Designing a minibinder against the kinase RsbW

A surface that mixes hydrophobic side chains with charged ones poses a chemical problem: a binder must cover the greasy parts while compensating any charges it pulls away from water. The target here, the serine-protein kinase RsbW from Sporomusa, offered such a surface, mostly helical and rich in carboxylates. All structures and binding effects described here were model predictions and should not be taken for experimental results.

The target sequence: MVKKQMILKNNLDELEKLSANLEEFFEENDIAPKILFQVNLVLDELVTNIISYAYPDGLVHEMLIEISFADSTINLTVSDDGVAFDPTTIPEPDLNQSAEERELGGLGIYFVRQNMDCMEYQRLDGRNILFLQKVVGS

The starting minibinder, of 86 residues: ERKFSREEYKEFFKFFREKRKKFGSNSLTFAQLKYLFYEFARRGISKEKLEKRIEREVSGNFSPEGLKKVKEMIEEFYELLEKLKR

Co-folded model of the target and the binder:
Amino acid sequence: MVKKQMILKNNLDELEKLSANLEEFFEENDIAPKILFQVNLVLDELVTNIISYAYPDGLVHEMLIEISFADSTINLTVSDDGVAFDPTTIPEPDLNQSAEERELGGLGIYFVRQNMDCMEYQRLDGRNILFLQKVVGS
Amino acid sequence: ERKFSREEYKEFFKFFREKRKKFGSNSLTFAQLKYLFYEFARRGISKEKLEKRIEREVSGNFSPEGLKKVKEMIEEFYELLEKLKR
Repeated sequence: MVKKQMILKNNLDELEKLSANLEEFFEENDIAPKILFQVNLVLDELVTNIISYAYPDGLVHEMLIEISFADSTINLTVSDDGVAFDPTTIPEPDLNQSAEERELGGLGIYFVRQNMDCMEYQRLDGRNILFLQKVVGS
Repeated sequence: ERKFSREEYKEFFKFFREKRKKFGSNSLTFAQLKYLFYEFARRGISKEKLEKRIEREVSGNFSPEGLKKVKEMIEEFYELLEKLKR
């Protein structure tokens, strides 16, 4: 099992740091570029939501992101100490519409659900903790 | 619908990483733009339809300058798609 932790401030400029760290981890472990792209999309959405909504006080806070890879499985933990919010409660968009007609609202979380095999939320000791898992095959 | 190659995914990752740097930290919608770009490309939908969708759904999140940058990014992305297609 290989593991990497990233500490990000609640600042959009930190998304570049996220991308750089993910690229390094994936290259070091020979994980496919498709998976890197998809995981980066997922984490961009999740981190952007935390930055946008978790900290109404406007002060500097830190998020912890942990990624591990073992047994062809990527595990992600995203944690923040902001206001309680469970993204798994966001309704699914109307999938009977064409891509051109679908409402944009909720599309980010829908993408997370479509690209991850597991997404679980808990609120523990003043922290939001989101656990995600992706089986990458082989 | 369209399956992208290993090389295409590497180029997509580089493209969006570079555009985020130039797009700036005030882009709360950048993740949504990446998603829409990827989804429309995967389904083979035209850049004109992507542009109209972005104008309808997210243009309120951009200044006129920001929207111009988004339109330029759409052009560049579809040029990349054609370059990689062969």

The binder's first helix lay along target residues including Glu16, Glu23, Pro33 and Phe37, while its second faced the target's Leu41, Asp44, Leu107 and Phe111. Each candidate was made from, and compared with, the parent sequence, meaning the best design up to that point. Mutated positions always belonged to the binder.

The first candidate had methionine in place of Arg6, glycine in place of Arg17 and methionine in place of Ile45, and was predicted to bind far worse. No reliable binding arrangement emerged. Arg17 had formed salt bridges with target Glu16 and Glu23, and glycine both removes that charge and tends to destabilize helices. This was a plausible cause, though the mutations were not separated.

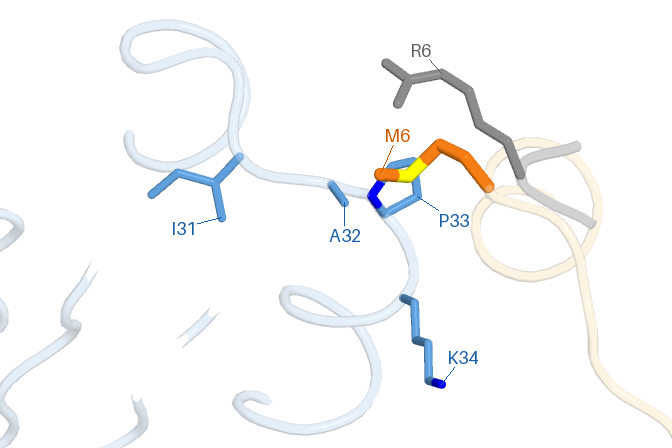
Methionine in place of Arg6, overlaid on the parent's pose near target Pro33, with the old side chain gray, the new one orange and target residues blue. In every panel, a dashed line is a polar contact in that particular model; the discussion ignores those that don't recur across predictions.

With glutamate in place of Arg6, arginine in place of Gln32 and lysine in place of Gly60, the binder was expected to grip the target more tightly. Glu6 still rested on target Pro33, and Lys60 found no lasting partner. Arg32, unlike the glutamine, engaged the target, pairing with Glu45 and lying against Leu104. Credit belonged to the set as a whole, which became the parent sequence.

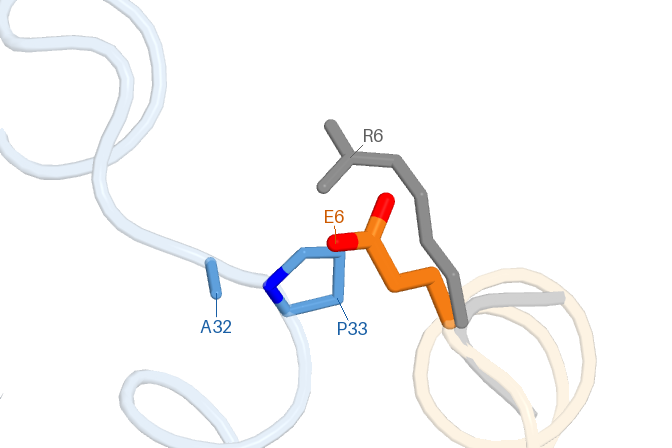
Glutamate in place of Arg6, beside target Ala32 and Pro33.

Leucine in place of Phe12, in the first helix, was computed to be neutral for binding. Leucine kept the contact with target Phe37, which the binder's Phe13 now touched too. A smaller hydrophobic group apparently sufficed, but the mutation was not kept.

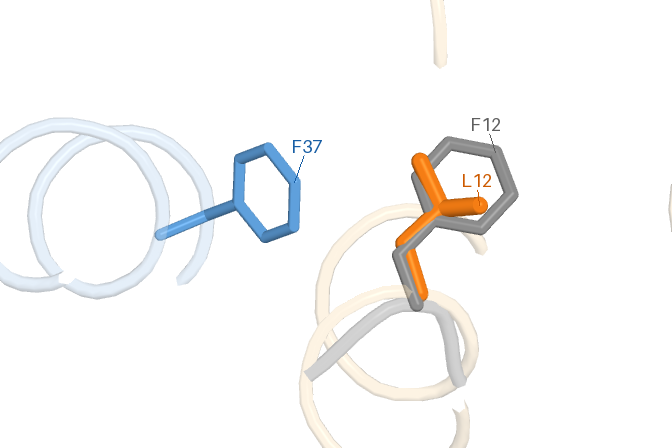
Leucine in place of Phe12, beside target Phe37.

Asparagine in place of Tyr9 seemed, in the prediction, to hurt binding badly. The tyrosine had spread across target Pro33, Lys34 and Phe37, whereas asparagine reached only the lysine. A short polar amide was presumably a poor cover for the proline and phenyl rings.

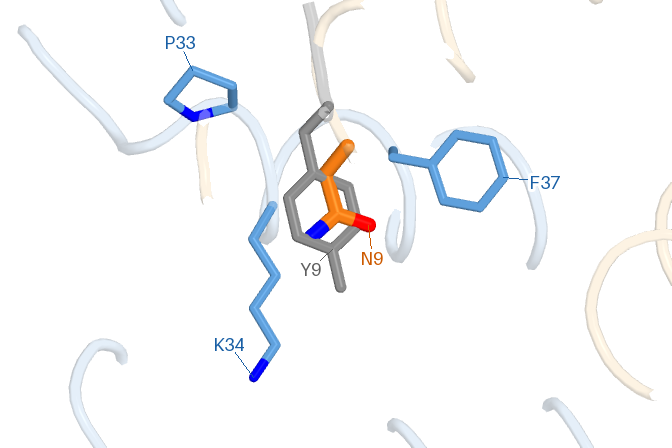
Asparagine in place of Tyr9, near target Pro33, Lys34 and Phe37.

Once tryptophan was put in place of Phe13, glutamine in place of Lys21 and phenylalanine in place of Tyr38, the modelled grip loosened. Trp13 kept the old contacts, reached target Phe37 and hydrogen-bonded to target Glu23. Phe38 packed as the tyrosine had, and Gln21 gave up a marginal touch on target Glu16. The binder's Glu6 and Arg17 also lost some packing, so the larger ring may have displaced its helix, but no single mutation could be blamed.

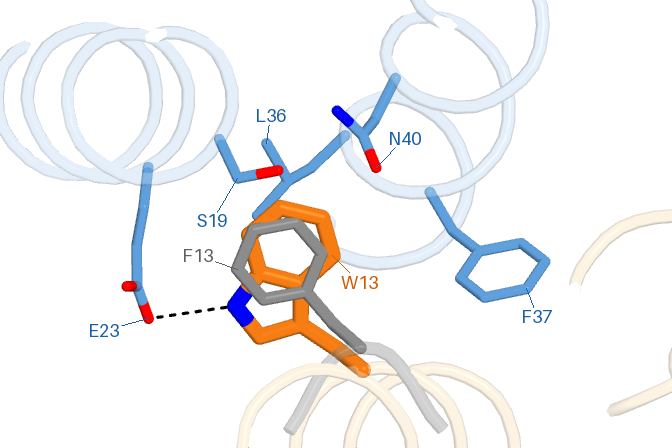
Tryptophan in place of Phe13, among target Ser19, Glu23, Leu36, Phe37 and Asn40.

Leucine in place of Phe12, serine in place of Ala31 and glutamine in place of Lys34 were together predicted to be neutral. Leu12 again met target Phe37, and Ser31 exchanged packing on target Asp44 for a hydrogen bond to target Glu45. Gln34 stayed against target Leu41 and hydrogen-bonded to Asp44, where the lysine had made a salt bridge. That ion pair looked dispensable, at least in this combination. The parent sequence stood.

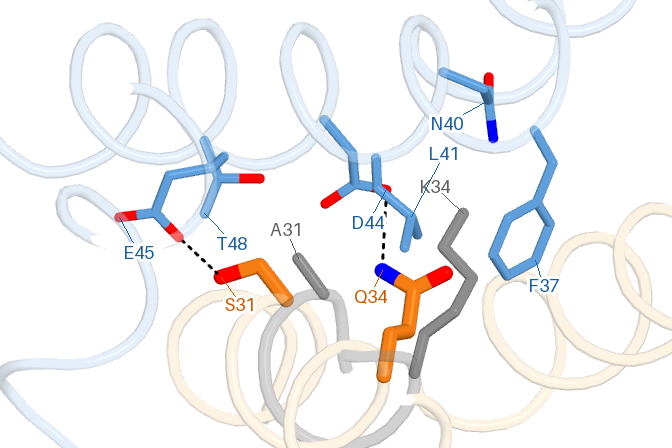
Glutamine in place of Lys34 and serine in place of Ala31, near target Leu41, Asp44 and Glu45.

Methionine in place of Phe13 appeared to weaken predicted binding. It kept target Leu36 but left Ser19, Glu23 and Asn40 for Pro33 and Phe37, and the binder's Arg17 lost its salt bridge to target Glu16. The rigid phenyl ring probably fitted this spot in a way that also positioned its neighbors.

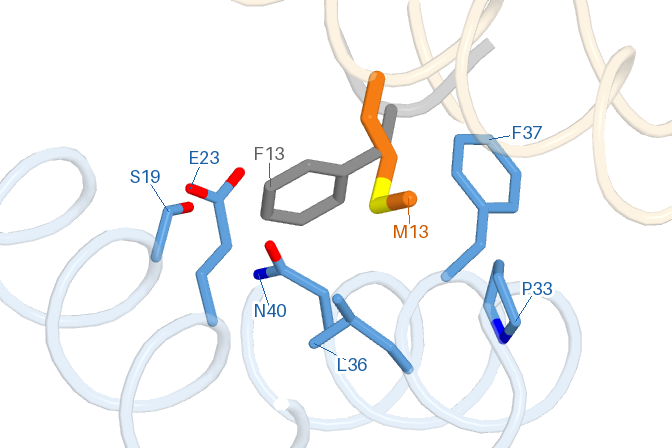
Methionine in place of Phe13, near target Pro33, Leu36 and Phe37.

With tyrosine in place of Phe40, in the second helix, the binder was expected to hold on about as tightly as the parent sequence. Packing against target Glu100 disappeared, as did the salt bridge from the binder's Lys49 to that residue. These contacts seemed to contribute little, and the mutation was left behind.

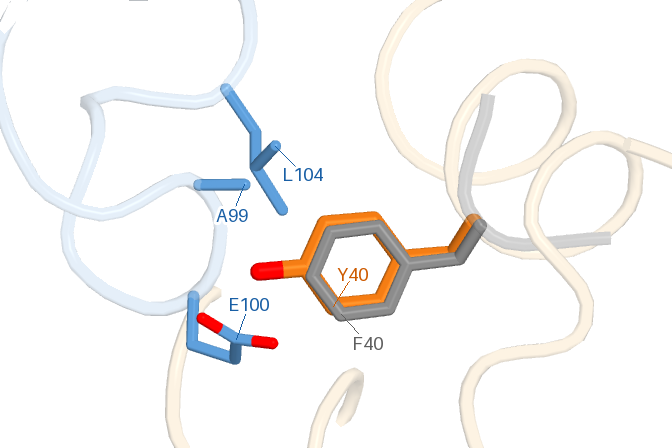
Tyrosine in place of Phe40, near target Ala99, Glu100 and Leu104.

Leucine in place of Arg20 was computed to be unfavorable. Both side chains touched target Leu15, and leucine added target Glu16, but only arginine could form the salt bridge with target Asp44. The binder's Lys34 also lost its hydrogen bond to target Asn40. Hydrophobic contact apparently could not replace a long, charged reach.

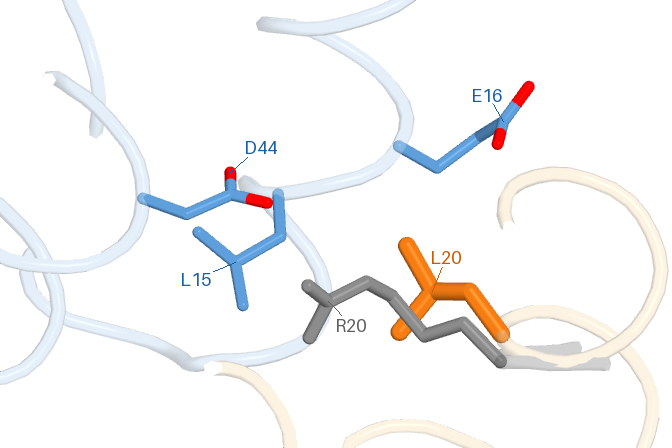
Leucine in place of Arg20, near target Leu15, Glu16 and Asp44.

Glutamate in place of Arg32 seemed to leave predicted binding about unchanged, and was not adopted. It lost the packing on target Leu104 and set a negative charge near target Glu45, the former salt-bridge partner. The contacts did not explain this tolerance, which cautioned against crediting the earlier gain to that salt bridge.

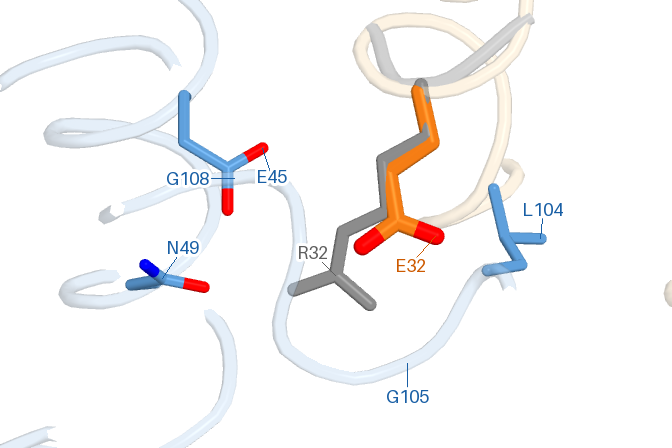
Glutamate in place of Arg32, near target Glu45 and Leu104.

Once histidine was put in place of Tyr9, glutamine in place of Tyr38 and proline in place of Lys49, the expected grip was far looser, with no trustworthy docked structure. Both tyrosines had covered target Phe37, and proline can disrupt a helix such as the binder's third. Any of these changes could have contributed.

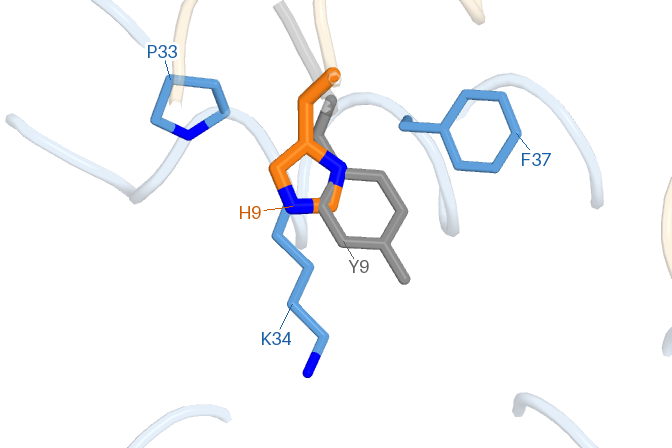
Histidine in place of Tyr9, with target Pro33, Lys34 and Phe37.

Arginine in place of Lys34 was unfavorable for modelled binding. It preserved the salt bridge to target Asp44 and the packing on target Leu41, but lost the hydrogen bond to target Asn40, while the binder's Tyr38 came off Leu41. The bulkier guanidinium group may have fitted poorly, although new contacts elsewhere made the cause uncertain.

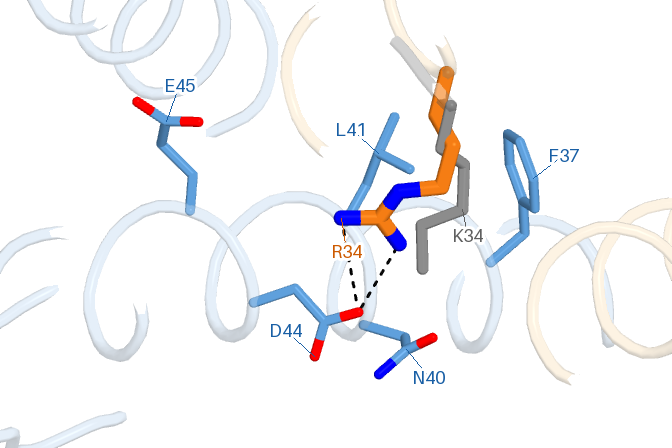
Arginine in place of Lys34, near target Asn40, Leu41 and Asp44.

Valine in place of Arg32 looked, by computation, very damaging to binding. It still touched target Leu104 but could not pair with target Glu45. Since glutamate had been tolerated, lost positive charge was an insufficient explanation. More likely, a short, beta-branched hydrophobic residue suited neither the helix nor its polar surroundings.

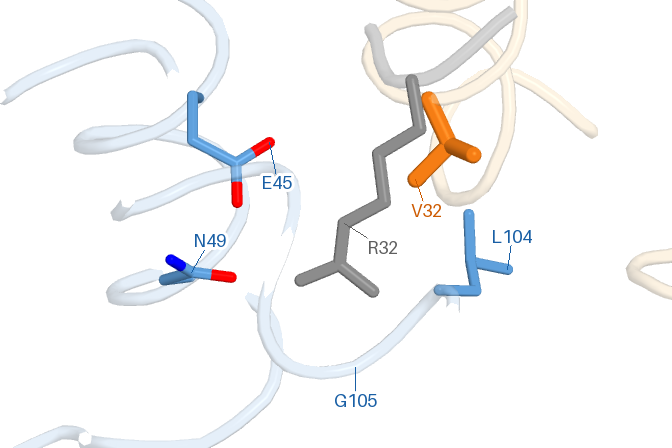
Valine in place of Arg32, near target Glu45, Asn49 and Leu104.

With isoleucine in place of Lys10, the binder was predicted to grip more loosely. Contact with target Pro33 survived, but the binder's Glu6 lost that proline, Phe13 lost target Ser19, and Arg17 lost its salt bridge to target Glu16. The branched side chain may have shifted the first helix.

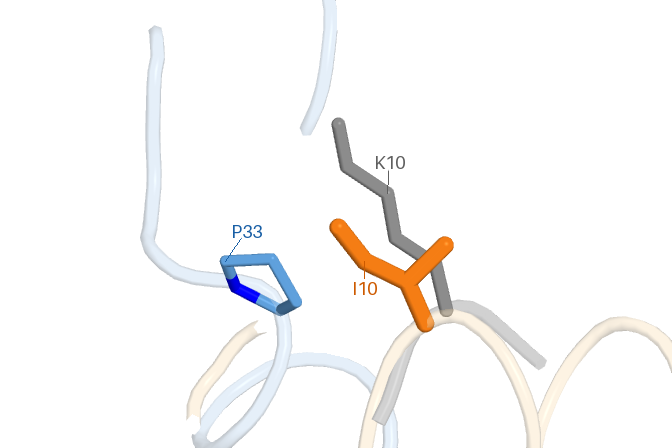
Isoleucine in place of Lys10, beside target Pro33.

Glutamate in place of Lys34 was computed to be favorable. It gave up the bonds to target Asn40 and Asp44 and lay against target Phe37 and Leu41. Elsewhere, the binder's Arg20 gained a hydrogen bond to target Thr48, Thr29 met target Leu104, and Ala31 met target Glu45, although Tyr38 left target Leu41. Charge pairing with Asp44 would have suggested the opposite result, so the benefit perhaps came from a resettling of the interface. This candidate became the parent sequence.

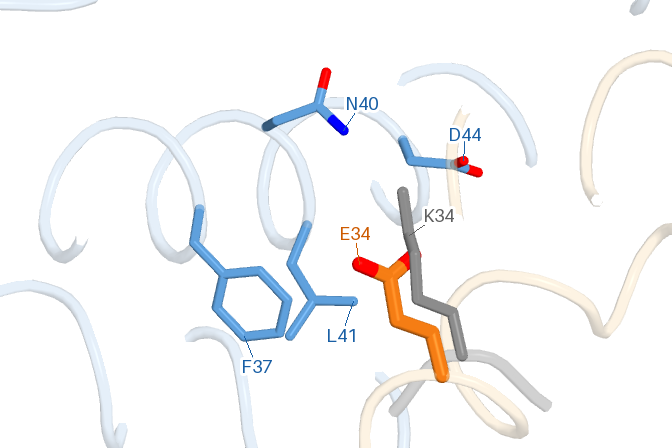
Glutamate in place of Lys34, near target Phe37, Asn40, Leu41 and Asp44.

Lysine in place of Tyr38 seemed to hurt predicted binding severely, leaving no dependable placement on the target. The tyrosine had rested on target Phe37, and a flexible, charged chain was presumably a poor substitute for ring-against-ring packing.

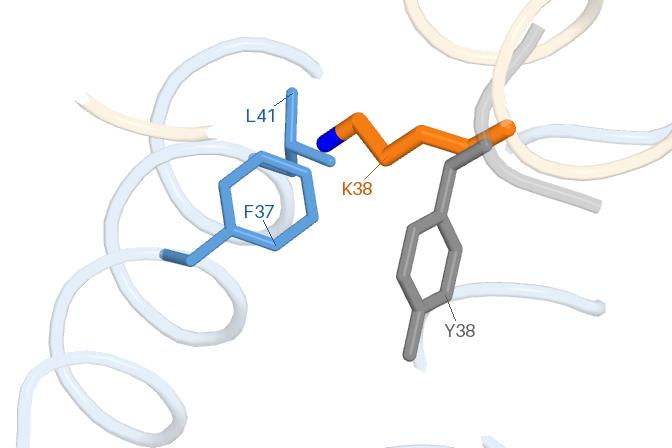
Lysine in place of Tyr38, with target Phe37 and Leu41.

Once tyrosine was put in place of Arg17, the modelled hold weakened. The ring touched target Glu16 and Ser19 but could not reproduce the salt bridges to target Glu16 and Glu23. The binder's Lys21 picked up Glu16, yet the recently gained contacts of Arg20 and Thr29 vanished. This acidic patch appeared to prefer arginine.

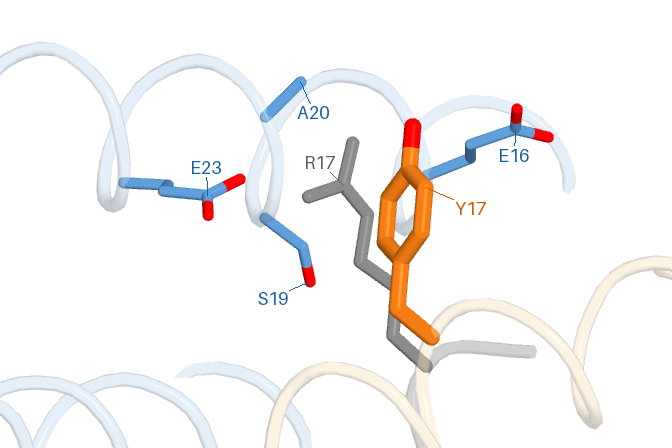
Tyrosine in place of Arg17, near target Glu16, Ser19, Ala20 and Glu23.

Tyrosine in place of Arg17, glutamine in place of Glu34 and lysine in place of Ile45 were together predicted to be unfavorable. Tyr17 hydrogen-bonded to target Glu16 and Gln34 to target Asp44, while Lys45, in a loop, lost the isoleucine's contact with target Glu100. The added mutations did not make up for the tyrosine, and their separate effects remained unknown.

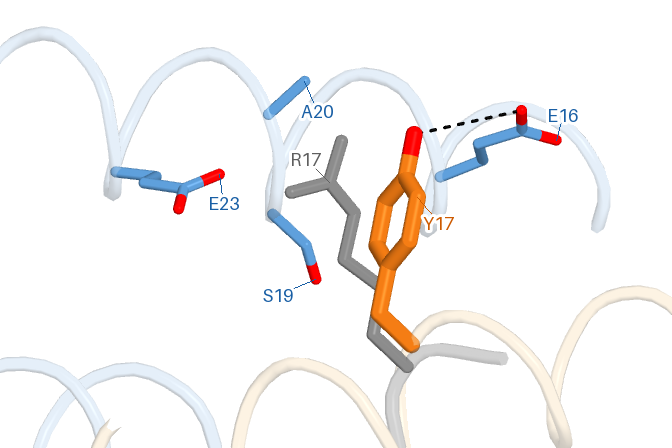
Tyrosine in place of Arg17, with target Glu16, Ser19, Ala20 and Glu23.

The best design overall therefore carried glutamate in place of Arg6, arginine in place of Gln32, glutamate in place of Lys34 and lysine in place of Gly60. It was predicted to bind far better than the starting design, through a confidently modelled interface in which Lys60 now paired with target Glu103.

The final sequence: ERKFSEEEYKEFFKFFREKRKKFGSNSLTFARLEYLFYEFARRGISKEKLEKRIEREVSKNFSPEGLKKVKEMIEEFYELLEKLKR

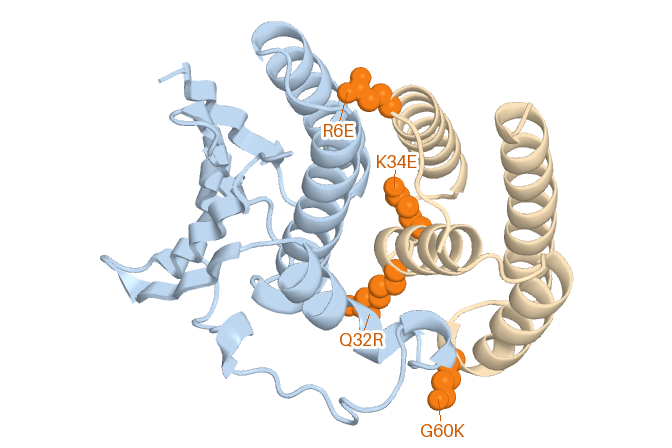
The final complex, with the target pale blue, the binder pale orange and side chains that differ from the start as orange spheres.

Taken together, the predictions favored aromatic cover around target Pro33, Leu36 and Phe37, supplied by the binder's Tyr9, Phe13 and Tyr38, with leucine an acceptable alternative at position 12. They favored arginine at binder position 17, facing target Glu16 and Glu23, and at position 20, reaching target Asp44. Position 32 accepted a long polar side chain of either charge, and position 34 did best with glutamate. The changes to avoid were trading those aromatic rings for polar or flexible chains, removing the arginines at 17 and 20, introducing arginine at 34, and placing beta-branched residues at 10 or 32.